# Designing a nanobody against a YdhG-like protein

The target was a YdhG-like domain-containing protein from Actinomycetes: MTTIDELVAGLDDERRETATRLCTLLDSALPEASARVYHGHPVWLDEARPVAGFKPFPRYVTFMIWNAEPIDDTSGTLVPGARMSTVKYAAAEEIDEALVRDWLARSAGVRGA

The starting nanobody, numbered sequentially along its chain, was: QVQLVQSGGGLVQAGGSLRLSCAASVRISSFPIVGWYRQAPGKQRELVADILGEFLKYYADSGKGRFTISRDNAKNTVYLQMNRLKPEDTAVYYCHAERIGRGGSVAWGQGTQVTVSS

Predicted starting complex, target first:
């Protein structure tokens, strides 16, 4: 079984930098979550429920967030899905950490109320 | 104790279809990962398909494009729809359910024989 650390260490430099930033961000934003690799996807789970994760690809890292209802993303950065929204990061500099934390808070608020 | 009870196997001609079912004694929604393995005589048990939550699915190459996994939390059941079956799909199929994190565990169904005749 591949750990998240092992998966990230095996990436090329650009993908590794982006993945490392996402791991640090998600560990910080979701301190109670359990994290593991699911078929090449580092995933953070609240108990049995997946909350967020990512998948590295050759030219970008796809970030995903599970949402019970659409996230109101006025920035237009998220690509909406019925129960999962995504964004592709070609470089770590594209990650807006405050925006990601806002998305995570909006998804949790709908379920945590 | 989690119990997984399987049904739906049997004998089918090549090109045919079968739907395997696996019902849980506890709420299946308590298991983030549920899925199916298979074991042919003299071979190691191998992953066929699994699903994380309700949406993120994985298929082994051997069944990709022919098999569909689904999860019905209301019926407390996971399904494997197998289409265009080949003799190479002959095996005992096992459902599994996995918890993640502290106290994680894996439960297995009893197995069901699938036999695909040429």
């Amino acid at each position: 079984m591949t750990t998240i650390d092992e998966l990230v260490a095996g990436l090329d430099d650009e993908r590794r930098e982006t993945a490392t930033r996402l791991c640090t961000l998600l560990d910080s934003a979701l301190p109670e979550a359990s994290a593991r690799v699911y078929h090449g996807h580092p995933v953070w789970l609240d108990e049995a429920r997946p909350v967020a994760g990512f998948k590295p690809f050759p030219r970008y890292v796809t970030f995903m967030i599970w949402n019970a209802e659409p996230i109101d993303d006025t920035s237009g950065t998220l690509v909406p899905g019925a129960r999962m929204s995504t964004v592709k990061y070609a470089a770590a500099e594209e990650i807006d950490e405050a925006l990601v934390r806002d998305w995570l808070a909006r998804s949790a608020g709908v379920r945590g109320a | 104790q989690v119990q997984l009870v399987q049904s739906g196997g049997g004998l089918v001609q090549a090109g045919g279809s079968l739907r395997l079912s696996c019902a849980a004694s506890v709420r299946i929604s308590s298991f983030p990962i549920v899925g199916w393995y298979r074991q042919a005589p003299g071979k190691q048990r191998e992953l066929v398909a699994d699903i994380l939550g309700e949406f993120l699915k994985y298929y082994a190459d051997s069944g990709k494009g022919r098999f569909t996994i689904s999860r019905d939390n209301a019926k407390n059941t996971v399904y494997l729809q197998m289409n265009r079956l080949k003799p190479e799909d002959t095996a005992v199929y096992y459902c599994h359910a996995e918890r993640i994190g502290r106290g994680g565990s894996v439960a297995w169904g009893q197995g069901t024989q699938v036999t695909v005749s040429s």

Everything said here about structures and binding comes from computer predictions, not from measurements.

1. The first mutant, E98A in the nanobody's CDR3 loop, was expected to be a far weaker binder than the starting design. Glu98 had formed a salt bridge with the target's Arg36, and with alanine there, no reliable binding arrangement emerged. Alanine has neither the charge nor the reach to pair with arginine, so that bridge was probably an anchor.

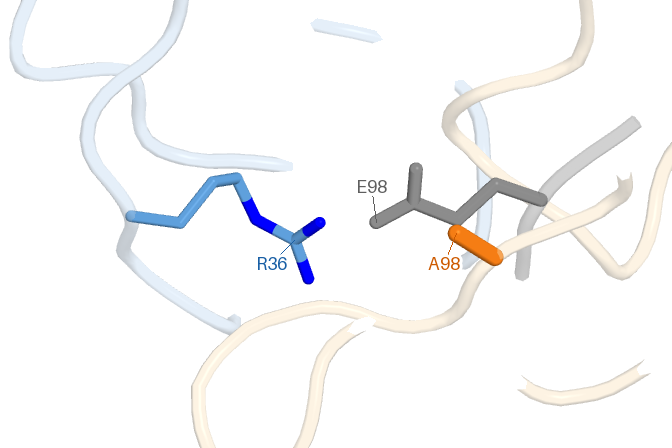
E98A beside the target's Arg36, with the old side chain in gray, the new one in orange and the target in blue. The close-ups each come from a single predicted structure, whose polar contacts are dashed; a bond that most other predictions lack is treated as absent in the text.

2. With L56I in CDR2, expected binding stayed about the same. Leu56 had rested against the target's Tyr38, His41 and Trp66. Isoleucine traded His41 for Pro50 and kept a backbone hydrogen bond to Tyr38, while the binder's Phe55 lost contact with Trp66. One greasy side chain seemed to stand in for another, and the swap was not kept.

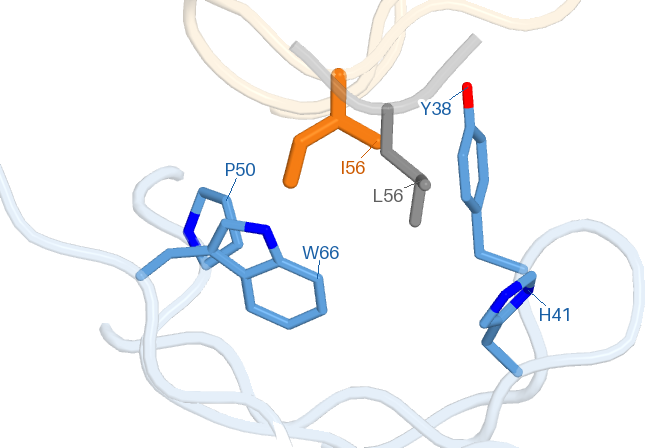
L56I among the target's Tyr38, His41, Pro50 and Trp66.

3. The CDR3 swap I100R was expected to give a much weaker binder. Ile100 had lain against the target's Arg36 and Leu45, but the mutant could not be placed with confidence. A long, positive side chain may have repelled Arg36 or crowded it.

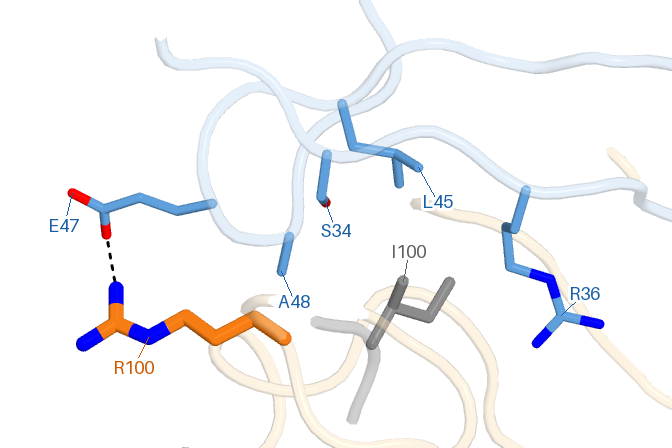
I100R with the target's Ser34, Arg36, Leu45, Glu47 and Ala48.

4. At the same position, I100P was expected to bind about as well as the starting design, which remained the best so far. Proline held on to the target's Arg36 and let go of Leu45. That second contact looked dispensable, and a compact, uncharged residue apparently sufficed.

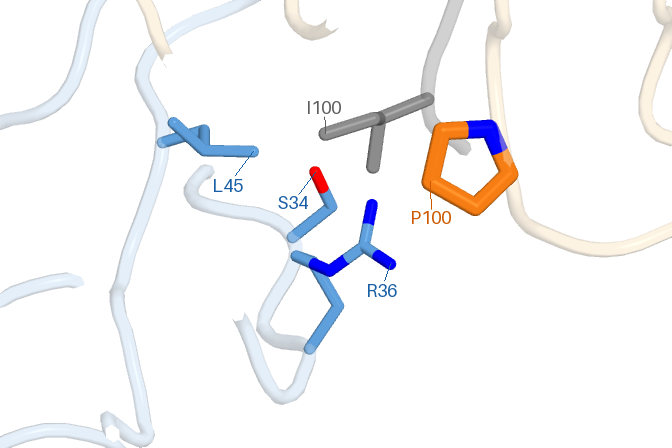
I100P near the target's Ser34, Arg36 and Leu45.

5. The K57I mutant, in CDR2, was expected to be a weaker binder. Lysine and isoleucine both only grazed the target's Tyr38, although the binder's Leu52 lost its contact with the target's Pro50. The branched replacement may have nudged its neighbors, but the contacts offered no clear explanation.

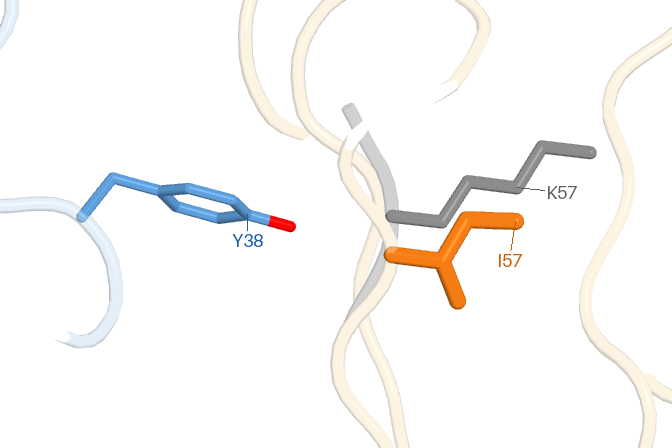
K57I next to the target's Tyr38.

6. Neither stronger nor weaker binding was expected from L56H in CDR2. Histidine preserved the backbone hydrogen bond to the target's Tyr38 and still leaned on Tyr38 and Trp66, though no longer on His41. The binder's Asp50 lost its own backbone hydrogen bond to Tyr38. As with isoleucine, covering the two aromatic rings seemed to be enough, and leucine stayed.

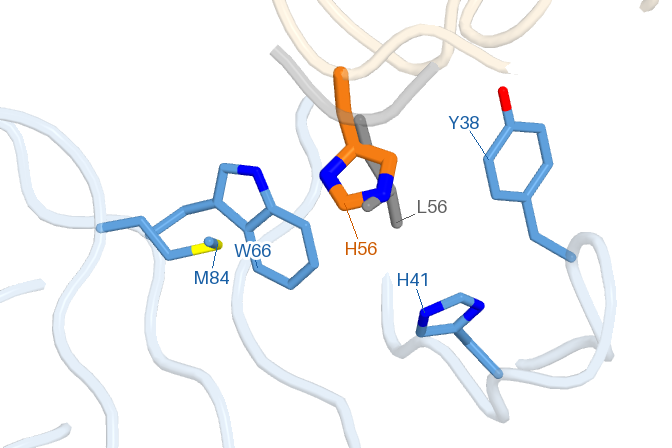
L56H with the target's Tyr38, His41, Trp66 and Met84.

7. F55G, also in CDR2, left predicted binding roughly unchanged. Phe55 had pressed against the target's Trp66 and Arg83, whereas glycine merely brushed Trp66. The binder's Ile33 also lost contact with the target's Arg36. Despite its size, the phenyl ring appeared to contribute little, though with nothing gained by removing it, it was retained.

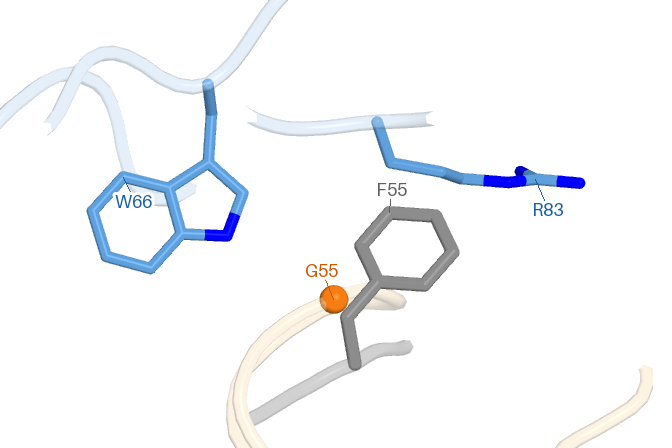
F55G beside the target's Trp66 and Arg83.

8. A far weaker binder was expected from the CDR2 swap D50E. Asp50 had nestled against the target's Tyr38 and His39, hydrogen bonding to both, and glutamate yielded no convincing complex. The charge was the same, so one extra methylene probably pushed the carboxylate out of position. Hydrogen bonds are demanding about distance and angle.

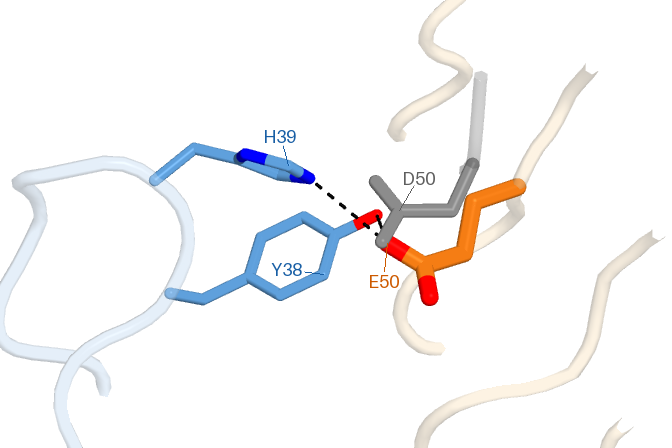
D50E with the target's Tyr38 and His39.

9. The mutant carrying Y58G in CDR2 was expected to bind much more weakly. Tyr58 had sat against the target's His39, and without its ring the prediction found no dependable fit. The loss of ring-to-ring contact, glycine's extra flexibility or both may have been responsible.

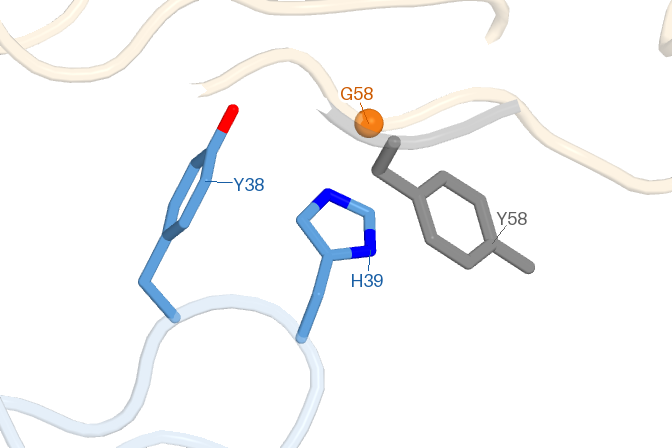
Y58G near the target's Tyr38 and His39.

10. In CDR1, P32I was expected to make a stronger binder, and this mutant became the best design so far. Pro32 had touched the target's Leu45 and Ala48, while isoleucine met Arg36 instead, and the nanobody shifted on the target. Its Glu54 gained contacts with the target's Ala48 and Arg49, including a backbone-to-backbone hydrogen bond with Ala48. In exchange, its Leu52 left the target's Pro50, and its Ile100 left Arg36 and Leu45. Replacing a rigid proline may have let the loops settle more favorably.

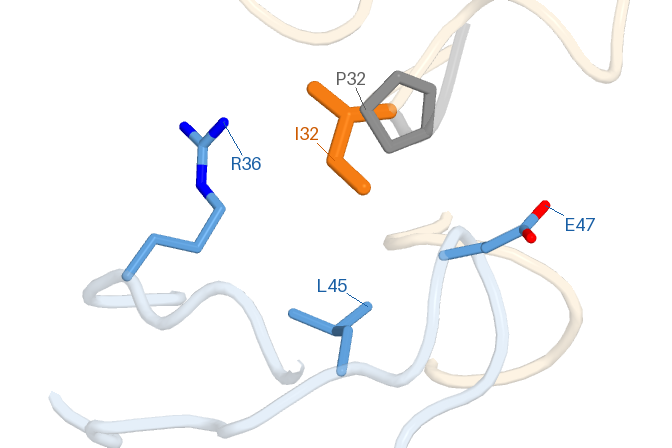
P32I with the target's Arg36, Leu45 and Glu47, the old binder laid onto the new pose.

11. Adding I33L, next door in CDR1, was expected to strengthen binding further. Ile33 had rested on the target's Arg36, yet leucine only skimmed Arg36 and Tyr38. Elsewhere, the binder's Leu52 reached Arg36 and its Ile100 reached the target's Ala48, while its Phe55 parted from the target's Arg83. The benefit was probably indirect, with leucine's different branching making room for other residues. The best design so far now carried P32I and I33L.

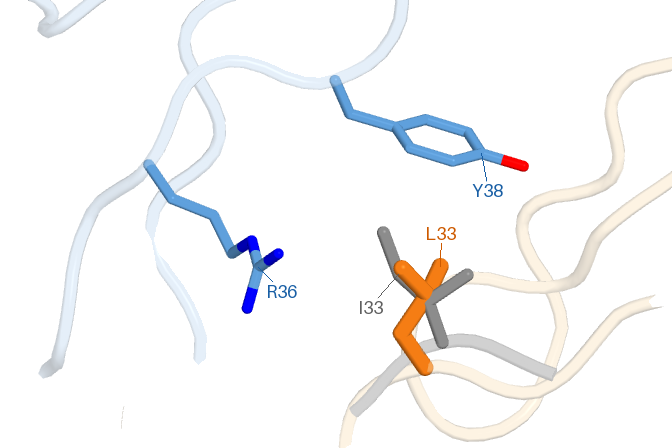
I33L beside the target's Arg36 and Tyr38.

12. On that background, the CDR2 mutant L52V was expected to be a far weaker binder. Leu52 had spanned the target's Arg36, Tyr38, Val43 and Leu45, and with valine the binding mode became uncertain. Valine is also hydrophobic, but it was probably too short to fill this patch on the target's strands.

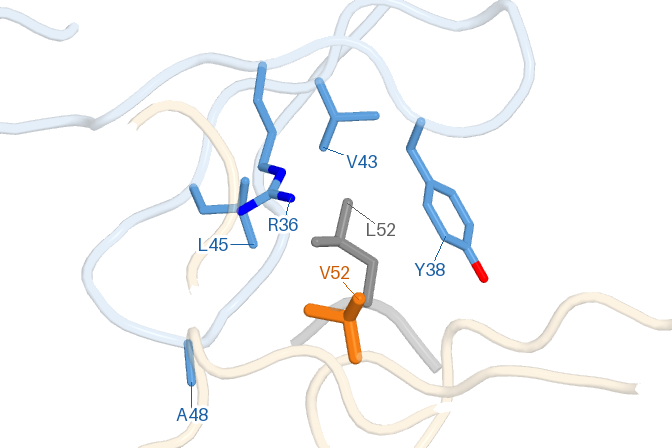
L52V laid onto the earlier design's pose, with the target's Arg36, Tyr38, Val43, Leu45 and Ala48.

13. R99L in CDR3 was expected to bind about as well as the best design so far, and was set aside. Neither arginine nor leucine made lasting contact with the target, which likely explains why losing the charge mattered so little.

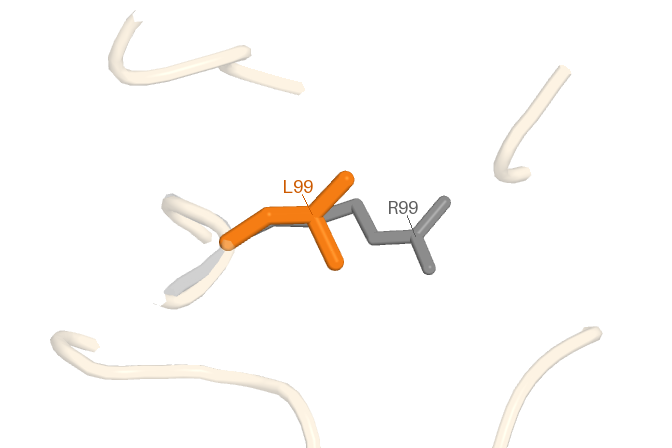
R99L, with no target residue close enough to be drawn.

14. Predicted binding held level with I28L in CDR1. Both side chains lacked a consistent partner on the target, so moving the branch point presumably had little to act on. Isoleucine stayed.

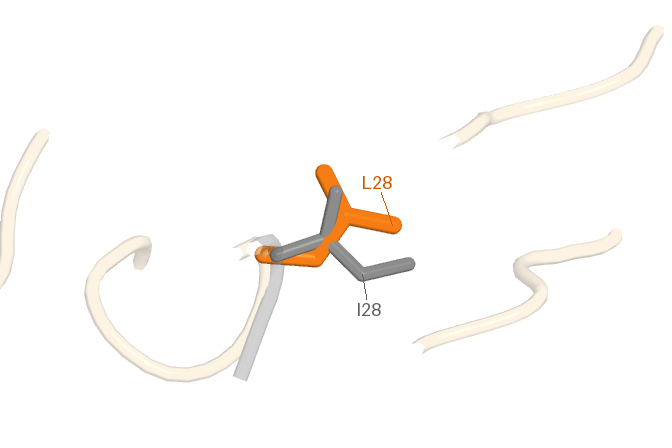
I28L, with no target residue within drawing range.

15. The CDR3 swap V106T was expected to give a binder of similar strength, and was not carried forward. Threonine resembles valine in shape but has a hydroxyl in place of a methyl. Neither engaged the target steadily, so the added polarity apparently went unused at the interface.

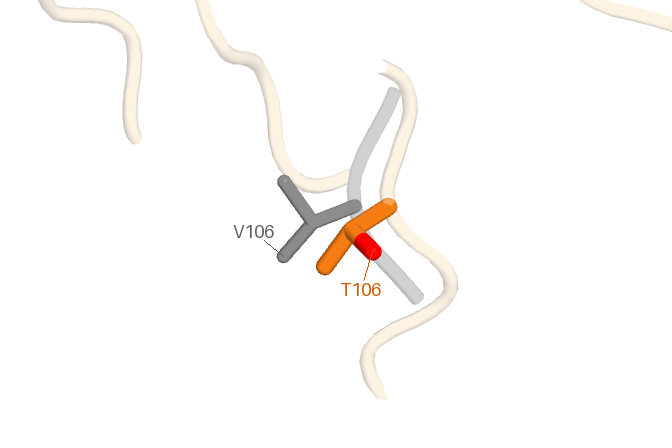
V106T, with no target residue near enough to show.

16. E54Y in CDR2 was expected to be neither a stronger nor a weaker binder, and glutamate was retained. Glu54 had by now formed a salt bridge with the target's Arg49. Tyrosine gave that up but kept the contacts with Ala48 and Arg49 and the backbone-to-backbone hydrogen bond with Ala48. The backbone pairing may have mattered more than the charge, or the ring may have compensated.

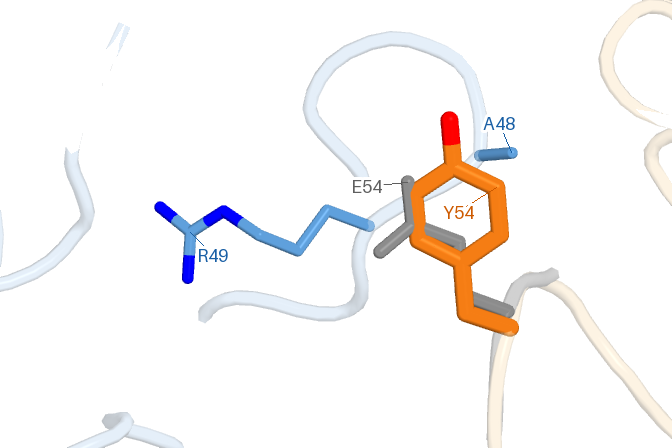
E54Y against the target's Ala48 and Arg49.

The best design overall combined P32I and I33L. Its interface was predicted with confidence, and it was expected to be a far stronger binder than the starting nanobody.

Its sequence was: QVQLVQSGGGLVQAGGSLRLSCAASVRISSFILVGWYRQAPGKQRELVADILGEFLKYYADSGKGRFTISRDNAKNTVYLQMNRLKPEDTAVYYCHAERIGRGGSVAWGQGTQVTVSS

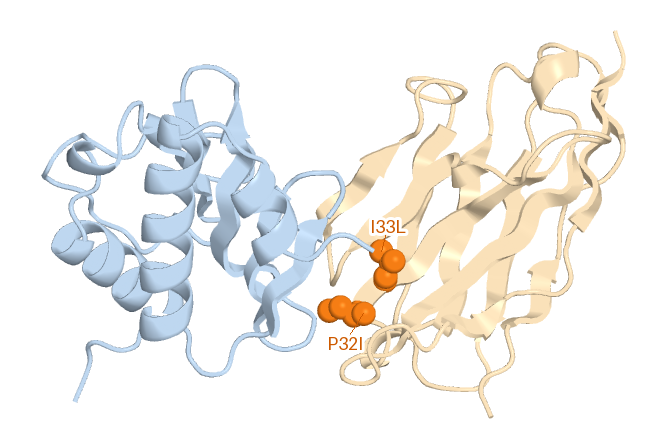
The final complex, with the target in pale blue, the binder in pale orange and the side chains changed by P32I and I33L as orange spheres.

What did this target want from a binder? The predictions favored a close fit around its Arg36, Tyr38 and His39, supplied mostly by CDR2. On the binder, that meant a short, hydrogen-bonding Asp50 and an aromatic Tyr58 at Tyr38 and His39, a Leu52 long enough to cover the patch around Val43 and Leu45, and a negative Glu98 opposite Arg36. In CDR1, they favored Ile32 and Leu33, apparently for how these seated the rest of the nanobody.

Other binder positions were more forgiving. Position 56 accepted isoleucine or histidine against the target's Tyr38 and Trp66, position 54 accepted tyrosine with its backbone bond intact, and in the starting design Phe55 could lose its ring and Ile100 could become proline. Swaps at 28, 99 and 106, which had no steady contacts, made little difference. The predictions argued against lengthening Asp50, shortening Leu52, stripping the side chain from Tyr58 or Glu98, putting arginine at position 100 and, less severely, replacing Lys57 with isoleucine.